Interviewer: The target is a Roadblock/LAMTOR2 domain-containing protein from unclassified Polaromonas: MASDEFRAAWARLNEDCPQVQGAVLATREGLLLSASGCLQDEVSAASAADLAERVEQNLSLMVSTQCSELLIWAAPSVWYLTRLAVPCVLMVCATPACRTGALRLAGQNVARQLSQLLVQAELSAREERDCPAP

The starting minibinder is: NEVEKRAAELMDKIIAVYIKILELRRRIEAGEDSAEAREELARLKAEYRKVQKEYLKFMKENQ

Structure prediction before any mutation:
């Protein structure tokens, strides 16, 4: 069940970095897929997607590169944003007591886990279409 | 547990609509970009928001 897997991913994020206060998984369009803690709202999902898009657009004007992750210090919080292997973004909010290396690693691990979940969901849906039930 | 079953059903609906949006977006990016395709994308986004709001309401009411 996808809901169990989202819940497990959020639990792992907090185990890896106890200072995390919330996280949001948003589609490229800014639609909320799943969230935890203080970021369980549509505004957070839209904001995460917009931020990722604006940073990518601005950096592409200056350098020939892709921006895959962001770390933001905005007292009283630290934010981590990363893209997934699917067209989604993860944004995480933590207290400044966390070590930013630990936040980054925890966020990368969860992003990989969420990417695998969504890739598997897409593959399962494709198999249903290509192999109709008897 | 009925609350867990209903939450899972709503999340499965959200994922199903997400996959439809993803597949349509890929077709548009591959050149199947028409007024009809963009209208369908808007319809799917509206459906997604409707199901997501239902899910959030259900979770809030069962906390």
């Amino acid at each position: 069940m996808a809901s169990d897997e989202f819940r497990a991913a959020w639990a792992r994020l907090n185990e890896d970095c106890p200072q995390v206060q919330g996280a949001v998984l948003a589609t490229r369009e800014g639609l909320l897929l799943s969230a935890s803690g203080c970021l369980q709202d549509e505004v957070s999902a839209a904001s995460a997607a917009d931020l990722a898009e604006r940073v990518e657009q601005n950096l592409s004007l200056m350098v020939s590169t892709q921006c895959s992750e962001l770390l933001i210090w905005a007292a009283p919080s630290v934010w981590y944003l990363t893209r997934l292997a699917v067209p989604c973004v993860l944004m995480v909010c933590a207290t400044p007591a966390c070590r930013t290396g630990a936040l980054r690693l925890a966020g990368q691990n969860v992003a990989r886990q969420l990417s695998q979940l969504l890739v598997q969901a897409e593959l399962s849906a494709r198999e249903e279409r290509d192999c109709p039930a008897p | 547990n009925e609350v867990e079953k209903r939450a899972a059903e709503l999340m499965d609906k959200i994922i199903a609509v997400y996959i439809k949006i993803l597949e349509l977006r890929r077709r548009i990016e591959a050149g199947e970009d028409s007024a009809e395709a963009r209208e369908e994308l808007a319809r799917l986004k509206a459906e997604y928001r409707k199901v997501q709001k239902e899910y959030l309401k259900f979770m809030k009411e069962n906390q």

Designer: All structures and binding effects here are computed predictions, not experimental measurements.

Interviewer: What happens to binding in the I15Y, R25N variant?

Designer: It likely drops sharply. In the binder's first helix, I15 rests against target F6 and R25 forms a salt bridge with target E29. Tyrosine may crowd the former site, and asparagine lacks the charge for the latter, but the variant has no reliable modelled placement to confirm either.

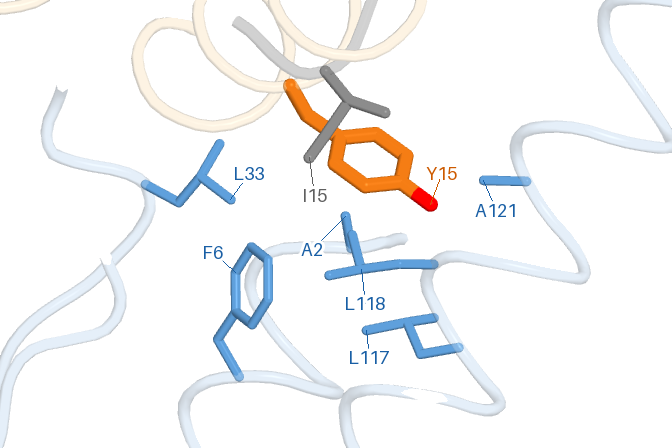
I15Y, with the old side chain gray and the new one orange, near target residues including F6 and L33 in blue. Dashes in these pictures mark polar contacts in a single prediction; some don't hold up in repeat predictions, and the text doesn't count them.

Interviewer: Would ordering D12N with R25K give me a better binder than I have now?

Designer: No, a much worse one is predicted. Binder D12, in the first helix, only grazes target M1 and A2, and lysine retains the charge that suits target E29. Both substitutions look mild, yet the binding arrangement becomes uncertain, and the contacts don't explain why.

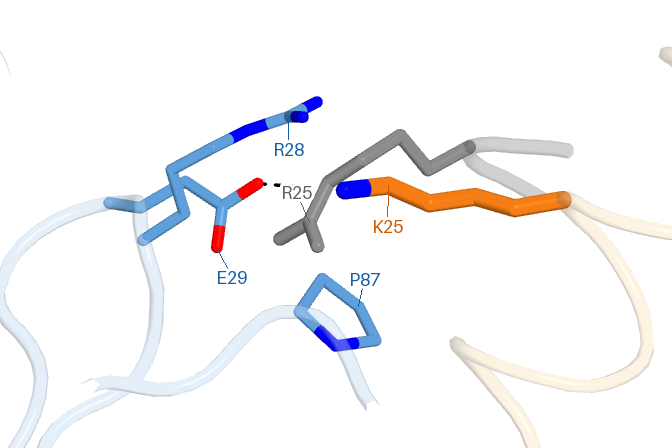
R25K beside target R28, E29 and P87.

Interviewer: Would the D12E, Y18F variant be preferred over the running best?

Designer: No, the starting design is expected to bind better. Binder E12 gains packing against target M1 and a hydrogen bond to the A2 backbone. Midway along the first helix, F18 keeps tyrosine's contacts with target T27, L33, C88 and L118. The missing hydroxyl may matter, but these contacts don't account for the decline.

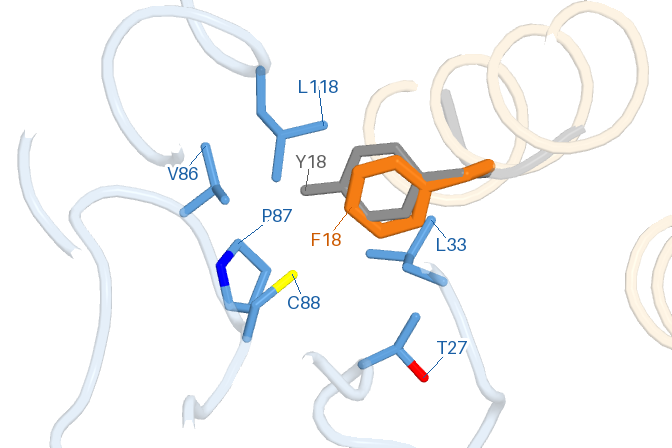
Y18F among target T27, L33, C88 and L118.

Interviewer: Does I19K with R26N reduce affinity?

Designer: Yes, predicted affinity falls greatly. On the first helix, I19 lies against target A121, E122 and A125, while R26 pairs with E122's negative charge. The variant cannot be placed confidently; putting charge at a packing position and removing a salt bridge could both hurt.

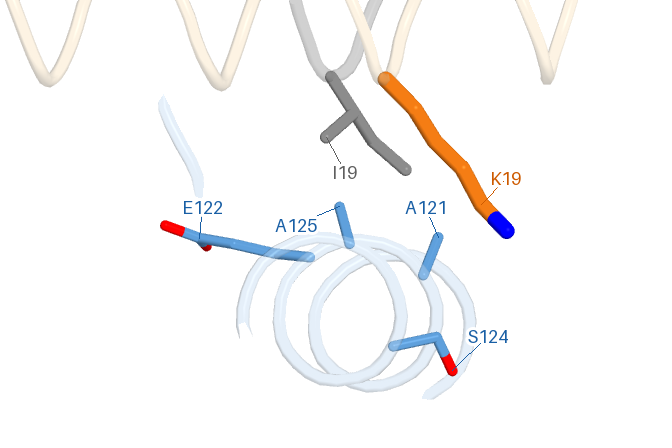
I19K near target A121, E122 and A125.

Interviewer: What happens to binding with R25Y and Y48V?

Designer: It likely goes down, with no dependable bound structure. Tyrosine cannot replace R25's salt bridge to target E29. Y48, on the binder's second helix, contacts target L31 and L32 and hydrogen-bonds to the L32 backbone; valine is shorter and has no group for that bond.

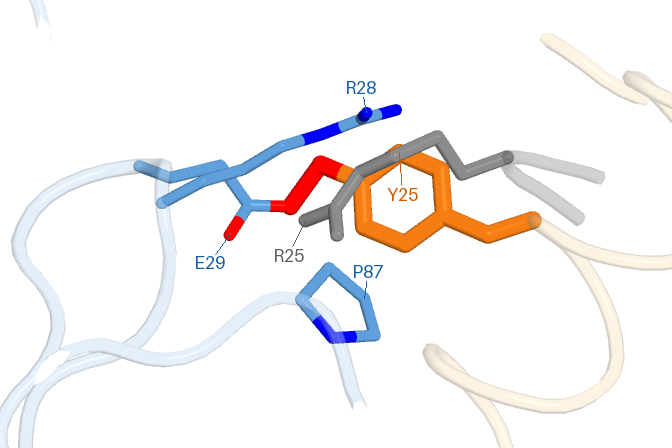
R25Y beside target R28, E29 and P87.

Interviewer: Would I15W with K45R give me a better binder?

Designer: No, likely a far worse one. Arginine preserves the charge of second-helix K45 beside target E29, whereas tryptophan adds considerable bulk where I15 meets target F6. Crowding is plausible, but the new geometry is uncertain and neither substitution is isolated.

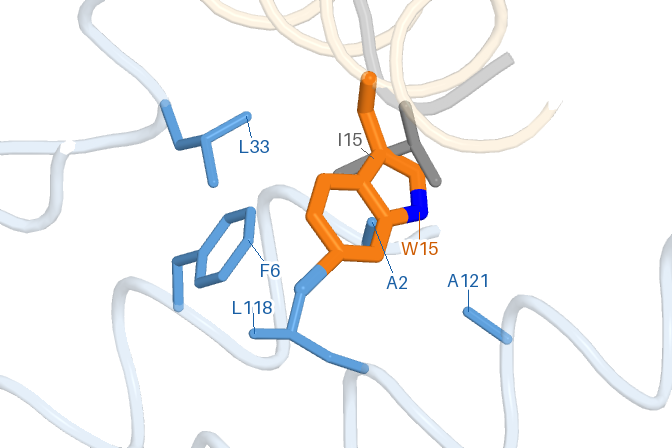
I15W near target F6, L33 and L118.

Interviewer: Would I19T with Y48F be preferred over the running best?

Designer: No, the running best is predicted to bind much better. Threonine offers less nonpolar surface to target A121 and its neighbors, and phenylalanine lacks the hydroxyl for bonding to the target's L32 backbone. Either might explain why no convincing complex emerges.

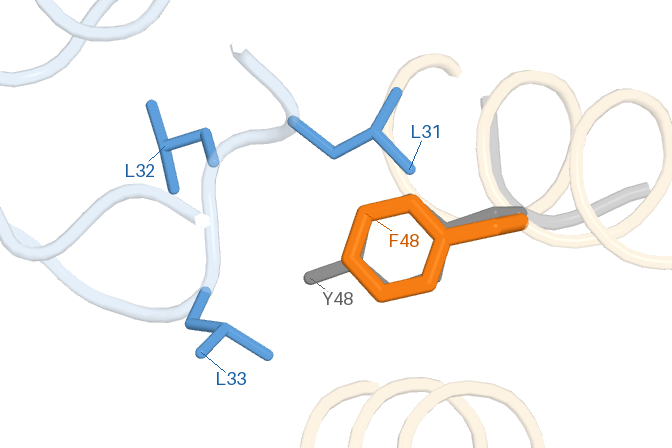
Y48F beside target L31, L32 and L33.

Interviewer: Does I19V with Y48I reduce affinity?

Designer: Yes, it is predicted to. Binder V19 keeps target A121 and E122 but loses A125. Binder I48 only brushes target L31 and L33, losing the L32 hydrogen bond. Binder M11 also shifts from target A2, S3 and F6 to L33 and S34. The lost backbone bond is a plausible cost.

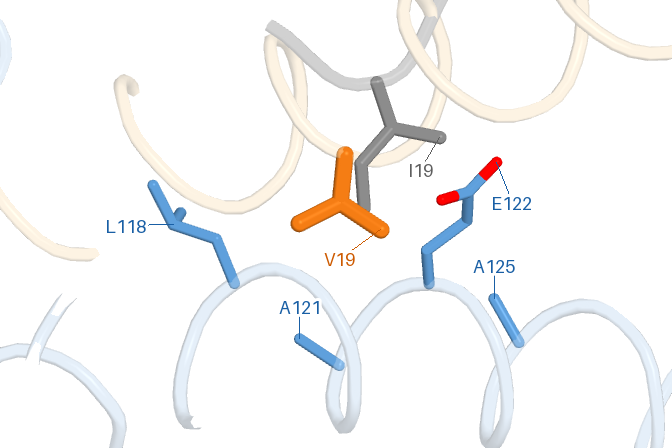
I19V near target A121, E122 and A125.

Interviewer: What happens to binding with Y18M and K53G?

Designer: It likely falls steeply, and the placement is unreliable. Methionine removes the ring lying against target T27, L33, C88 and L118. Binder K53 hardly reaches target E42, but glycine there could loosen the second helix.

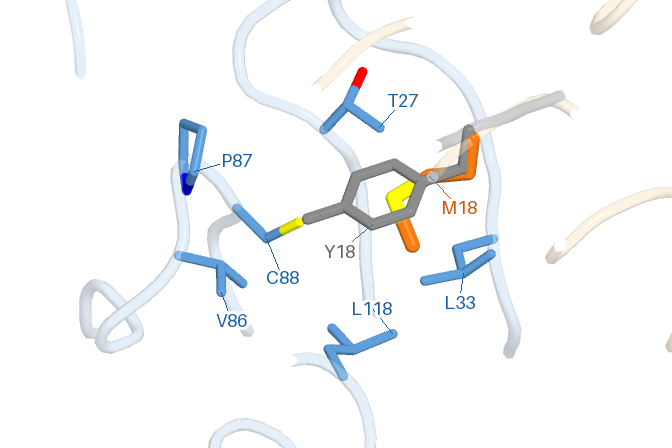
Y18M among target T27, L33, C88 and L118.

Interviewer: Would ordering Y18E with K53Y get me a better binder?

Designer: No, the prediction is much worse. Glutamate brings charge to Y18's largely nonpolar patch on the target, which is probably costly, while tyrosine replaces a lysine at the interface's edge. Their new contacts can't be established.

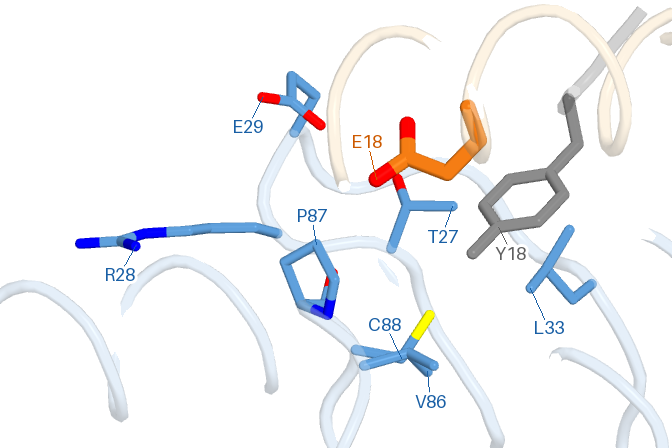
Y18E near target T27, E29, L33 and C88.

Interviewer: Would L22M with R25T be preferred for engaging the target?

Designer: No, the starting design remains far ahead in predicted binding. First-helix L22 sits against target P87 and E122. Flexible methionine may fit less snugly, and threonine gives up the charge pairing with target E29, though there is no trustworthy bound model to check.

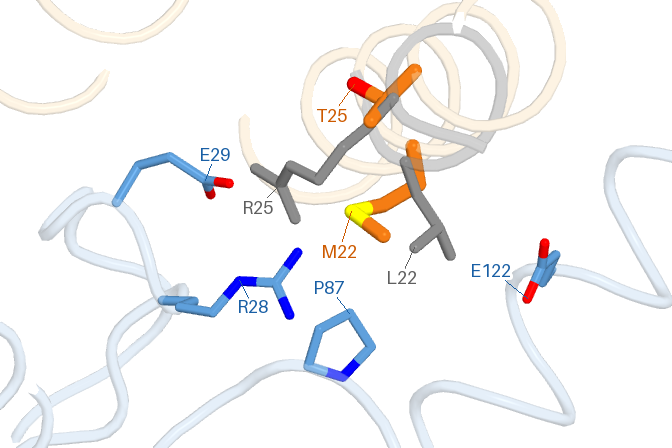
L22M and R25T with target E29, P87 and E122.

Interviewer: Does M11H with Y48H reduce affinity?

Designer: No, it raises predicted affinity greatly, and this becomes the running best. First-helix M11 touches target A2, S3 and F6; H11 keeps S3 and F6 and adds a hydrogen bond to the target's L33 backbone. Binder H48 preserves tyrosine's packing and its bond to target L32. Histidine can both pack and hydrogen-bond, which may suit exposed backbone among leucines, though neither substitution earns the credit alone.

Elsewhere, binder D12 bonds to the target's S3 backbone, I14 meets target L33, and L56 meets target D41. Binder I19 loses target A125, and target R28 loses both its like-charge neighbor, binder R25, and its salt bridge to binder E29.

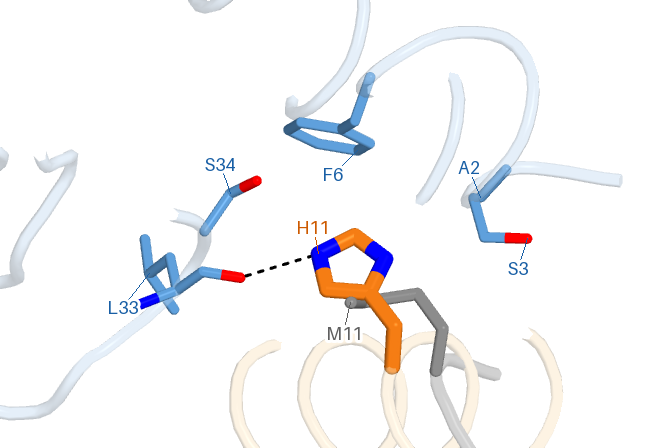
M11H near target S3, F6, L33 and S34.

Interviewer: With both histidines carried forward, what happens on adding I19W and M59H?

Designer: Binding likely weakens greatly. Binder W19 keeps target E122 but loses A121, suggesting the large ring fits poorly. Late in the second helix, H59 turns a glancing contact with target Q40 into packing and a hydrogen bond, which doesn't rescue the variant.

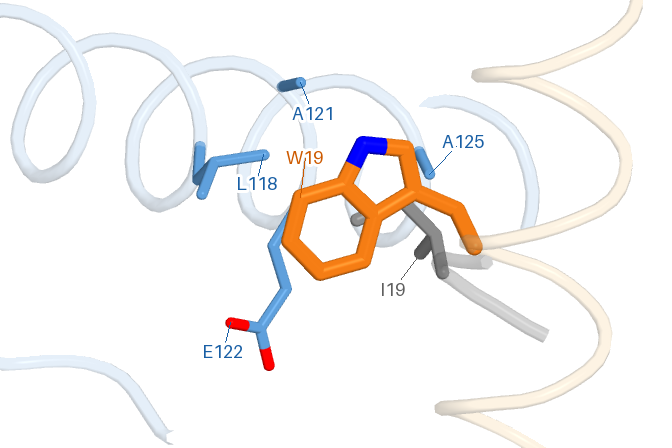
I19W near target L118, A121 and E122.

Interviewer: Would R25K with R49H give me a better binder?

Designer: No, likely an equivalent one, so neither is kept. Binder K25 retains the salt bridge to target E29, while second-helix H49 loses arginine's packing against target L31. Binder H11 gains a bond to target S3, and Y18 loses target C88. These changes may be minor or may cancel.

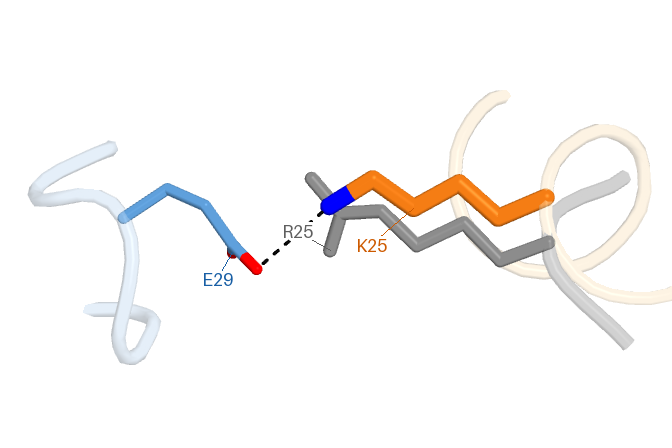
R25K beside target E29.

Interviewer: Would R25N with L56K be preferred over the running best?

Designer: No, the running best is expected to bind far better. Asparagine removes the charge facing target E29. Second-helix L56 packs against target L32, Q40, D41 and E42; lysine might suit those acids, but may sacrifice leucine's fit. The variant's position is too uncertain to tell.

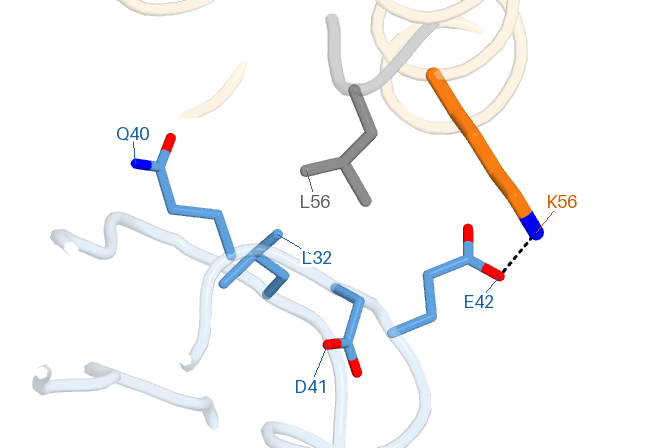
L56K among target L32, Q40, D41 and E42.

Interviewer: Does D12N with M59L reduce affinity?

Designer: No, predicted affinity rises, and both join the running best. Binder N12 keeps the bond to the target's S3 backbone and adds one to A2, perhaps because an amide can both donate and accept. Binder L59, like methionine, only skims target Q40. Binder H11 gains a bond to target S3, while R25 loses packing against target E29 but keeps its salt bridge.

The contacts point toward N12 without isolating it. D12N fares badly alongside R25K in the starting design, so context seems to matter.

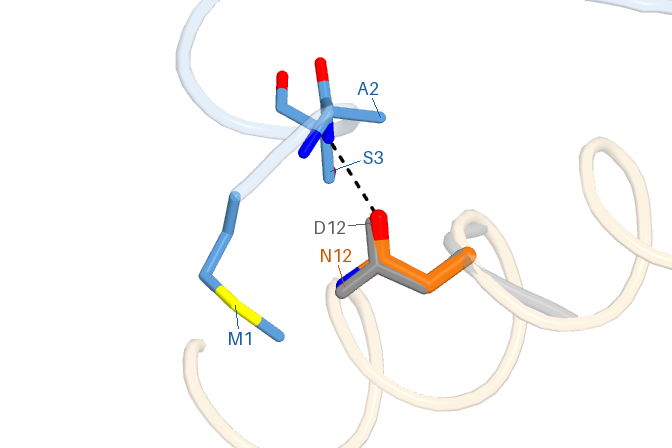
D12N beside target M1, A2 and S3.

Interviewer: What happens to binding with I19V and Q52E?

Designer: It likely stays put, and the running best stands. Valine keeps isoleucine's contacts with target A121 and E122. On the second helix, E52 retains glutamine's packing and backbone bond at target L32 but loses both packing and bonding to target E42, possibly through charge repulsion.

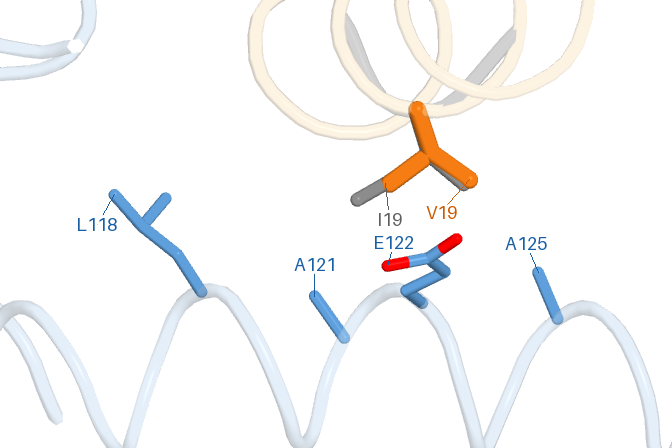
I19V near target L118, A121 and E122.

Interviewer: Would ordering H11A with N12F give me a better binder?

Designer: No, a far worse one is predicted, with no clear bound arrangement. Alanine removes the ring that packs against target S3, F6 and S34 and bonds to S3 and L33. Phenylalanine's side chain cannot replace asparagine's bonds to target A2 and S3. Losing this polar network probably contributes.

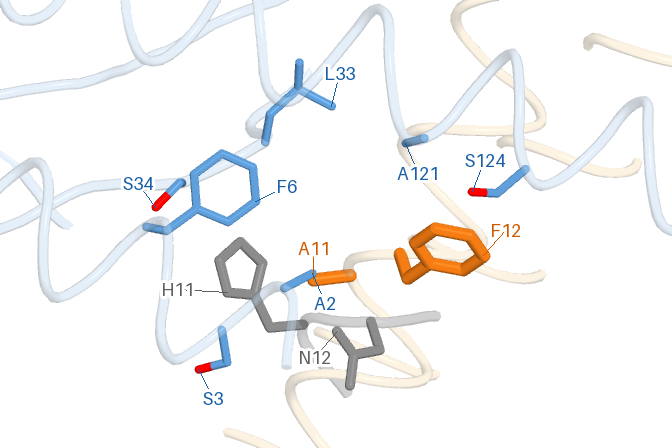
H11A and N12F near target A2, S3, F6 and L33.

Interviewer: Which design is best overall?

Designer: The one carrying M11H, D12N, Y48H and M59L, with a confidently modelled interface and far better predicted binding than the start: NEVEKRAAELHNKIIAVYIKILELRRRIEAGEDSAEAREELARLKAEHRKVQKEYLKFLKENQ

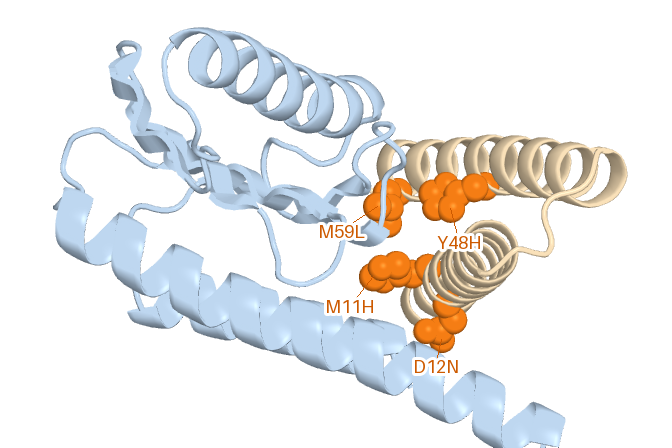
The final complex, with the target pale blue, the binder pale orange and side chains that differ from the start as orange spheres.

Interviewer: What does this target want from a binder?

Designer: The predictions favor hydrogen bonds to its backbone, surrounded by close packing. Binder H11 bonds to target L33, N12 to target A2 and S3, and H48 and Q52 to target L32. The binder's packing comes from aliphatic I14, I15, I19, L22 and L56 and aromatic Y18. Positive side chains at binder 25 and 45 pair with target E29, and one at 26 with target E122. Valine at 19, lysine at 25 and glutamate at 52 appear tolerable once both histidines are present.

Because the substitutions come in pairs, individual lessons remain inferences. Still, the predictions argue against bulky rings at binder 15 or 19, polar residues at 19, replacing Y18, removing the positive charge at 25, and side chains unable to hydrogen-bond at 11, 12 or 48.